Designing a minibinder against an HPF/RaiA family protein

The target was an HPF/RaiA family ribosome-associated protein from a Deltaproteobacteria bacterium. Its binding site combined helical surface with neighbouring strands and loops, mixing nonpolar patches with many charged side chains. All structures and binding effects described here came from computational models of the complex, not from measurements.

Target sequence: MKMPLEISSRKVELSQEIRDLIQEKSEKLDHLYDDIVRCRVIIDMPHRSQRSGTFYEVRLDLTVPGGEVIVRQEPGEDLYVAIFNSFEVAQRRLKDYAGKRRGEVKLHTEKPIAQVAKIFHDEGYGFLVTPDGREIYFHENALLNGKFKDLEMGRAVQFVEREGDEGPQASSITLL

Starting binder, a helical design of 78 residues: SEEEERRRRLAEKLAEMRRRYQELKAAGELTTEKMREFIAQFALFDEDDELGDEAFDLRQAMLEGLREAQRRRRERQQ

Here is the predicted structure of the unmutated complex.
């Protein structure tokens, strides 16, 4: 194994399931990016807050040539989910880091912006309008954040366009 | 082609996951157990840059939805 993996946990006993997840995810990173010098996973259970409840803090420190990639997640109630998401964010950060070292500029990664033009609340769908006047169908299930029932005409969104059975439609919509 | 068919199956799977998430959110049934079930499915999208980016966005939205649901449950218990 070329990438050293260090796991530090404080006040948390790590189940075999958690150890297996960390191992699996670290091996995936090492496979995708062969110049990672070190991966350190730091898990802590901080003192209970006034809102009460047990939260896990997860931090990933990835040492790479020329710097470090550090991922911190908001405290969460489920350690498995927190670790999984931390590694997914790390992978995305490493992709950006590799592009920065090579001076690459991503010209096609921004999602297009549109406005909500029509809403059929009872039927569960609507239409977006792009700046150039195209209308694009969307189903309420495409809405990633917020609630469809609260959606109003004119709301600005980002979206992903996919080819559907009856022409193009928005497959994912993020309210701005 | 075989690659086009594979991408179509992946896009359909992602759409299904979005529908399930929205149904769970609307019913107030979004839980850690459900999130773990979704997590097992997300690896399917690692091989496609565009679908992988879209899956990442869905996963982040689901995580935020889960945190909100957990916060509301805690507030009701106190």
């Amino acid at each position: 194994m070329k990438m050293p993996l260090e796991i530090s946990s404080r006040k948390v006993e790590l189940s075999q399931e958690i150890r297996d997840l960390i191992q699996e995810k670290s091996e995936k990173l090492d496979h995708l990016y062969d110049d990672i010098v070190r991966c350190r996973v730091i898990i802590d259970m901080p003192h209970r807050s006034q809102r009460s409840g047990t939260f896990y803090e997860v931090r990933l420190d990835l040492t790479v040539p020329g710097g470090e990639v550090i991922v911190r997640q908001e405290p969460g109630e489920d350690l498995y989910v927190a670790i999984f998401n931390s590694f997914e964010v790390a992978q995305r950060r490493l992709k950006d880091y590799a592009g920065k070292r090579r001076g690459e500029v991503k010209l096609h990664t921004e999602k297009p912006i549109a406005q909500v033009a029509k809403i059929f609340h009872d039927e569960g769908y609507g239409f977006l309008v792009t700046p150039d006047g195209r209308e694009i169908y969307f189903h309420e299930n495409a809405l990633l954040n917020g609630k469809f029932k609260d959606l109003e005409m004119g709301r600005a969104v980002q979206f992903v366009e996919r080819e559907g059975d009856e022409g193009p439609q928005a497959s994912s919509i993020t309210l701005l | 082609s075989e690659e086009e068919e594979r991408r179509r199956r992946l896009a359909e799977k992602l759409a299904e996951m979005r529908r399930r998430y929205q149904e769970l959110k609307a019913a107030g049934e979004l839980t850690t157990e459900k999130m773990r079930e979704f997590i097992a499915q997300f690896a399917l999208f690692d091989e496609d840059d565009e679908l992988g980016d879209e899956a990442f966005d869905l996963r982040q939205a689901m995580l935020e939805g889960l945190r909100e649901a957990q916060r509301r449950r805690r507030e009701r218990q106190q």

Each variant was compared with its parent, the best design up to that point.

With R36E and Q70S in place, the binder was predicted to fall far short of the parent. In helix 2, R36 had formed salt bridges with target E17 and D78 and lain against Y80, while Q70 in helix 3 had rested on target E77. The variant could not be placed reliably. Glutamate between two acids was a plausible cause, though Q70S may have contributed.

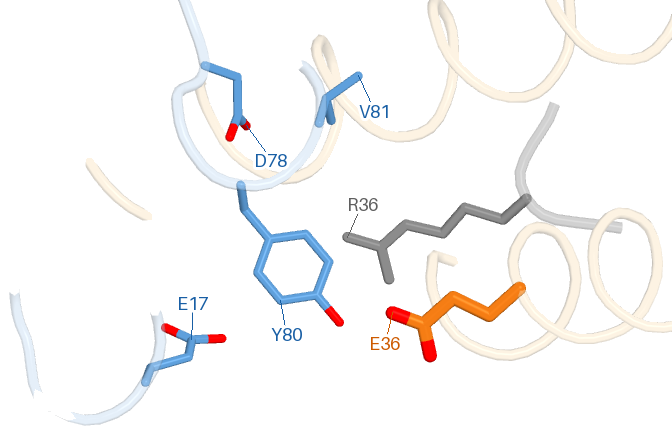
R36E beside target E17, D78, Y80 and V81, with the old side chain gray, the new one orange and target residues blue. The close-ups each come from a single predicted structure, whose polar contacts are dashed; only those that persist from model to model count as bonds in the text.

K25Q with R67M seemed to diminish predicted affinity sharply. K25 in helix 1 had hydrogen-bonded to the backbone of target G146, and R67 in helix 3 had paired with target E74. Both substitutions removed a positive charge, but with no dependable model of the complex, their effects could not be separated.

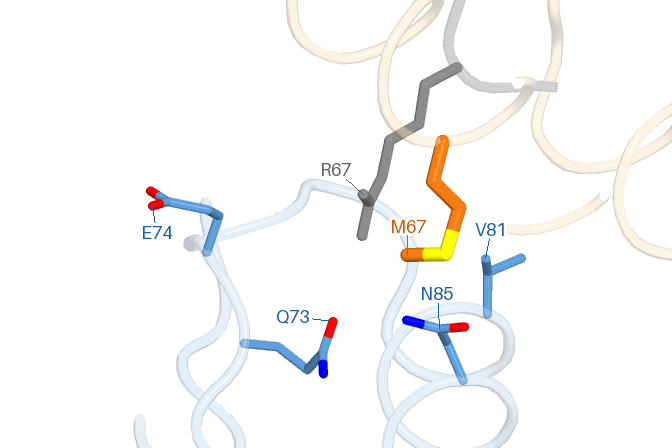
R67M near target Q73, E74, V81 and N85.

When R36Y and F56E were introduced, modelled binding was greatly weakened, and the binder's position became uncertain. Tyrosine could not replace R36's salt bridges to target E17 and D78. In helix 3, glutamate put a charge where the F56 ring had covered target V89 and R92. Either change could have been responsible.

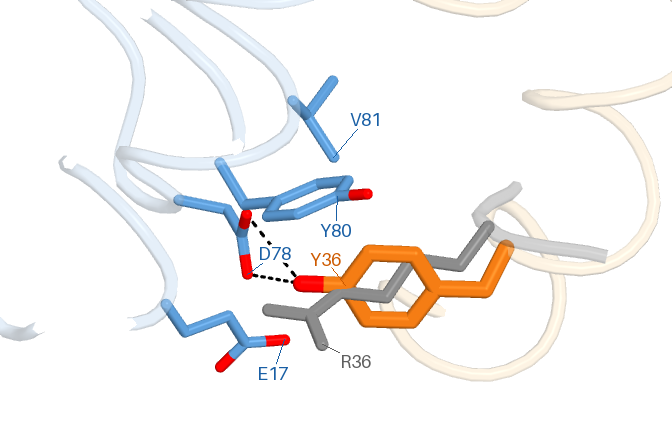
R36Y near target E17, D78, Y80 and V81.

Engineered into the parent, D49K and R67A loosened predicted binding. D49 in helix 3 had only grazed target K95, but lysine there risked repulsion, and alanine gave up R67's salt bridge to target E74. No reliable binding mode emerged to distinguish these explanations.

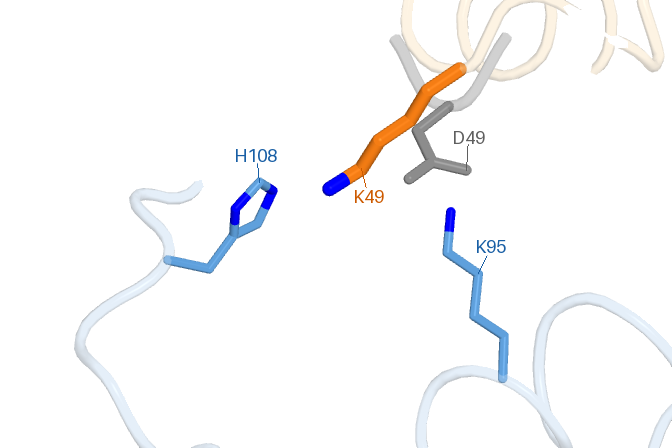
D49K near target K95 and H108.

All told, the R18F and L58P variant was expected to bind far more weakly. R18 in helix 1 had lain against target L144 and S171, donating a hydrogen bond to the S171 backbone that a phenyl ring cannot make. L58 had hardly reached target L144, but proline probably disrupted helix 3. The variant's placement was uncertain.

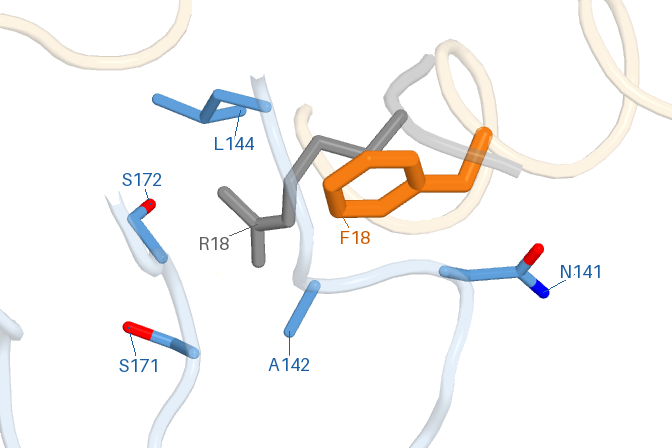
R18F, laid onto the parent's pose, near target N141, A142, L144, S171 and S172.

With T32S and L51F in place, the binder appeared to outbind the parent in the models. In helix 2, S32 kept threonine's contact with target D78 and added a hydrogen bond to it. In helix 3, F51 lay against target R162, which leucine had only brushed, and aromatic rings generally suit arginine's flat face. Either gain might have offset the loss of the K25 bond to target G146 and the R59 contact with target F84. Both substitutions were carried forward.

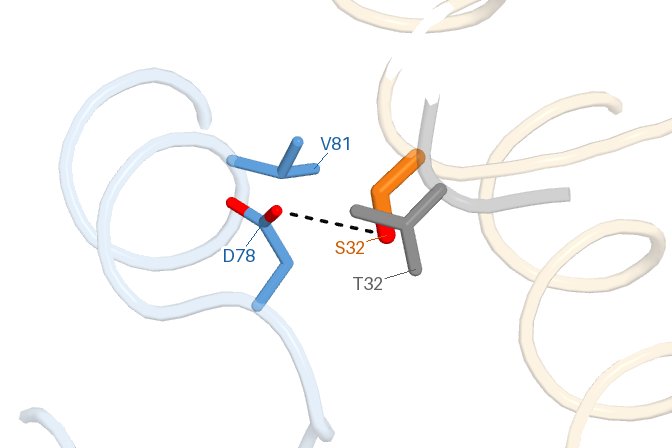
T32S beside target D78 and V81.

D57A seemed to leave predicted affinity intact. The helix 3 aspartate had formed a salt bridge with target K111, whereas alanine only skimmed K111 and L144. Binder D46 also lost its pairing with target K28, but binder E47 and D48 found target R92 and K95, perhaps compensating. The parent was retained.

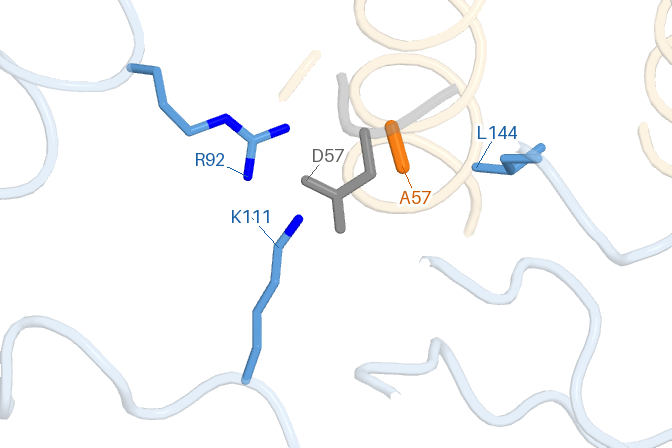
D57A near target R92, K111 and L144.

When Q22E and F51M were introduced, predicted binding was weakened. Q22 in helix 1 had rested on target N141 and hydrogen-bonded to the L143 backbone, and F51 had covered target R162. Neither replacement held a lasting contact. Binder R18 also let go of target S171, and binder E50 of target R162. Losing the amide, the ring or both may have unsettled this end of the interface.

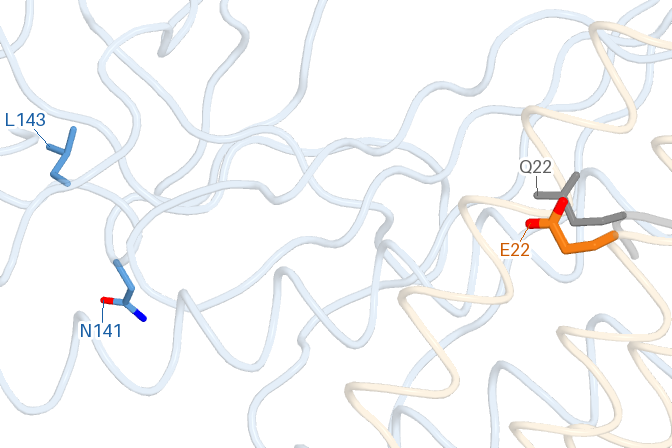
Q22E near target N141 and L143.

Engineered into the parent, F56Y preserved modelled binding. Tyrosine stayed against target R92 but lost phenylalanine's contact with V89. The added hydroxyl brought no evident benefit, and F56 was kept.

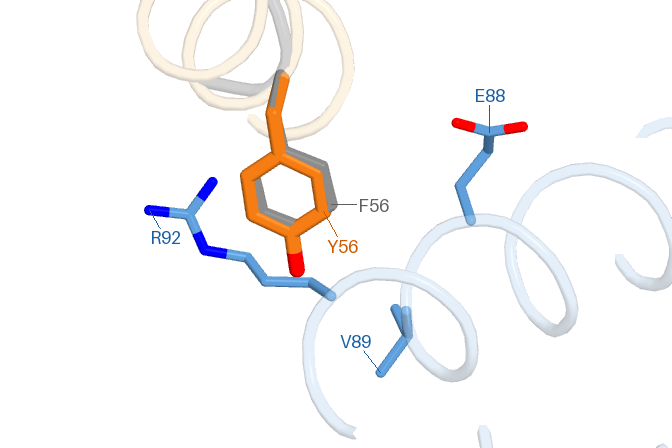
F56Y near target E88, V89 and R92.

All told, the F56M variant was predicted to bind far more weakly. Methionine kept no stable hold on target V89 or R92, and the salt bridges from binder D46 and D49 to target K28 and K95 disappeared. Given that tyrosine was tolerated, this position seemed to need a flat, rigid ring, with hydrophobicity alone being insufficient.

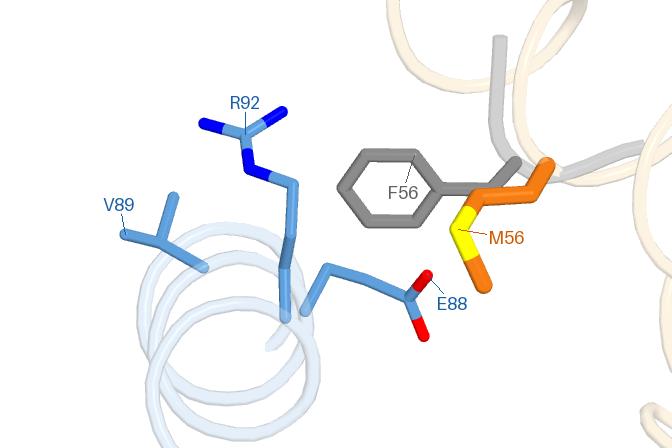
F56M near target E88, V89 and R92.

With R59L in place, the binder was predicted to outbind the parent by a wide margin. The helix 3 arginine had lain along target E88 and formed a salt bridge with it. Leucine gave up that bridge but nestled against both F84 and E88. Binder F56 now reached target E88 too, and binder D53 and R67 paired with target K95 and E74. A compact nonpolar side chain probably suited the F84 ring and the carbon stem of E88 better than a long charged one. This variant became the parent.

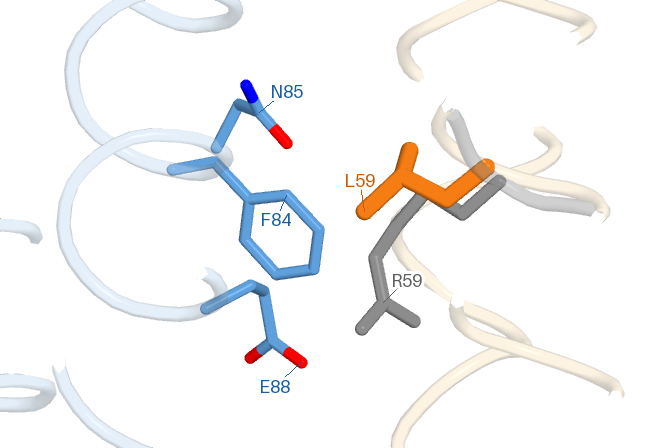
R59L near target F84, N85 and E88.

A15Q with R19H seemed to leave computed affinity unchanged. In helix 1, Q15 just reached target Q169, where alanine had made no lasting contact, and H19 hydrogen-bonded to target N141, which arginine had only brushed. These polar additions brought no net benefit and were not kept.

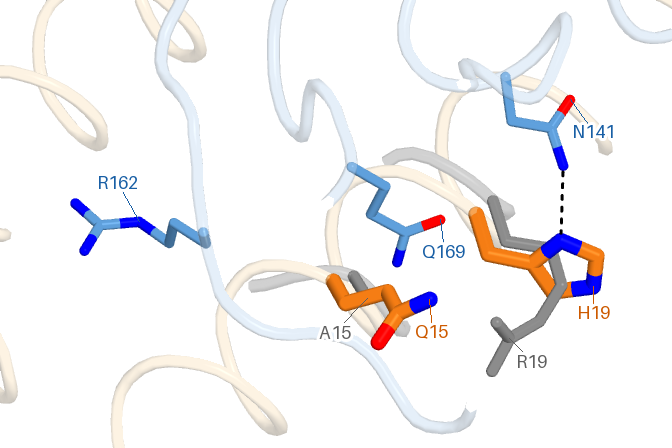
R19H and A15Q near target N141, R162 and Q169.

When L58M and L59Q were introduced, modelled binding was weakened. M58, like leucine, scarcely met target L144. Q59 still lay against target F84 and E88 and even added a hydrogen bond to N85, although binder D46 came close to the like-charged target E88. The result fitted a preference for nonpolar chemistry at position 59, but L58M could not be excluded.

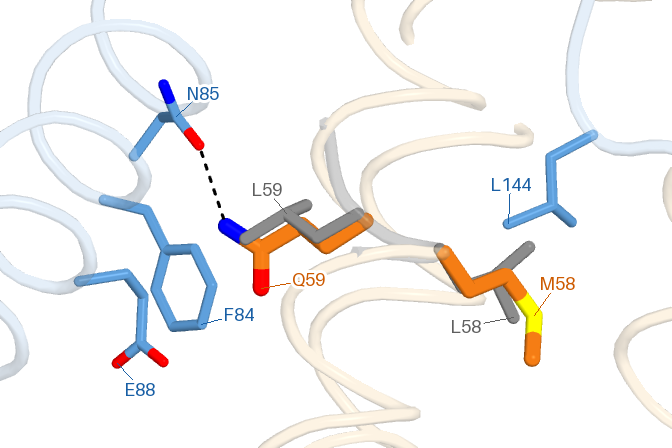
L59Q and L58M near target F84, N85, E88 and L144.

Engineered into the parent, R18Q and G65A tightened predicted binding. Q18 packed less against target S171 than arginine had, but kept the hydrogen bond to its backbone and added one to S172. Position 65 had no lasting target contact before or after, though alanine may have steadied helix 3 relative to glycine. Both were carried forward, and neither could be credited alone.

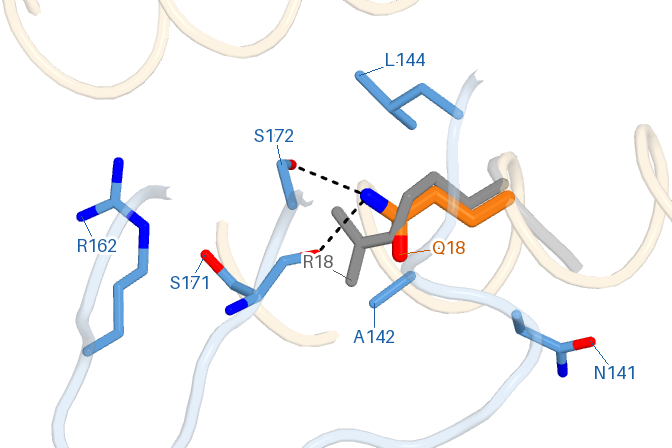
R18Q near target N141, A142, L144, R162, S171 and S172.

All told, the Q18E variant was expected to bind more weakly. Glutamate lost the hydrogen bonds to target S171 and S172 and only skimmed the surrounding residues, while binder Q22 lost its bond to the target N141 backbone. Since glutamate resembles glutamine in shape but cannot normally donate a hydrogen bond, this site probably wanted a donor.

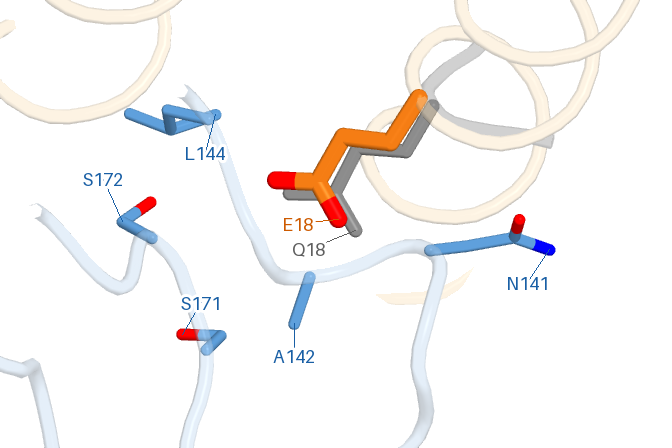
Q18E near target N141, A142, L144, S171 and S172.

With D49W and L59R in place, the binder was predicted to underperform the parent badly. Tryptophan abandoned D49's salt bridge to target K95 and found no stable contact. R59 restored the bridge to target E88 and also lay against F84, so touching F84 was evidently not enough. The drop agreed with the earlier advantage of leucine, though D49W may have added to it.

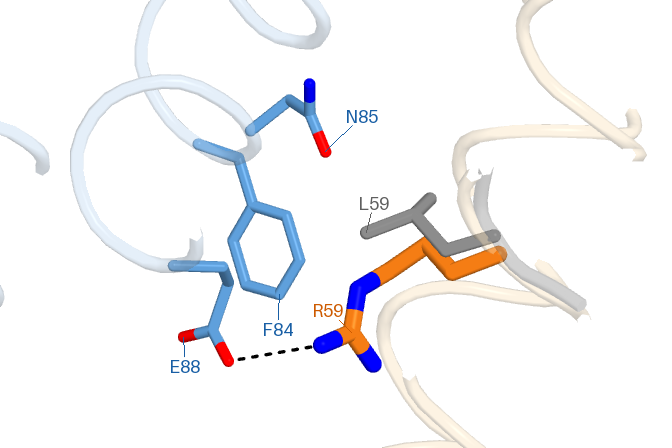
L59R near target F84, N85 and E88.

The best design carried R18Q, T32S, L51F, R59L and G65A. It was predicted to bind far better than the starting design, with a confidently modelled interface.

Final sequence: SEEEERRRRLAEKLAEMQRRYQELKAAGELTSEKMREFIAQFALFDEDDEFGDEAFDLLQAMLEALREAQRRRRERQQ

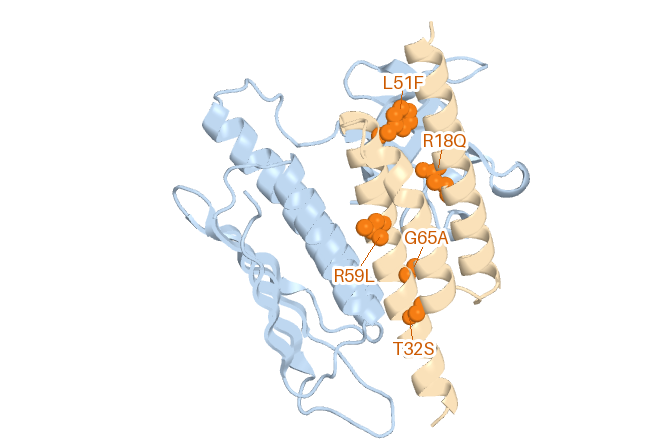
The final complex, with the target pale blue, the binder pale orange and side chains that differ from the start as orange spheres.

Overall, the predictions favored a nonpolar centre on the target's helical face. The clearest preferences were leucine at binder position 59, against target F84 and E88, and an aromatic ring at 56, over target V89 and R92. Binder M35 and I39 covered target V81 and F84 alongside them but were never varied. At the target's strands and loops, the models favored a hydrogen-bond donor such as glutamine at binder 18 for target S171 and S172. With less certainty, they favored binder Q22 at the target N141 and L143 backbone, F51 against target R162, S32 beside target D78, and alanine at 65 within the helix.

Complementary charges surrounded this centre: binder R36 faced target E17 and D78, binder D49 and D53 faced target K95, and binder E50 and E54 faced target R162. Not every salt bridge mattered, since the one from binder D57 was dispensable and the one from R59 was better traded for leucine. The predictions argued against glutamate at 18, methionine at 56 and arginine at 59. On evidence from paired substitutions only, they also discouraged glutamine at 59, proline in helix 3, and removing the charges at 36, 49 or 67.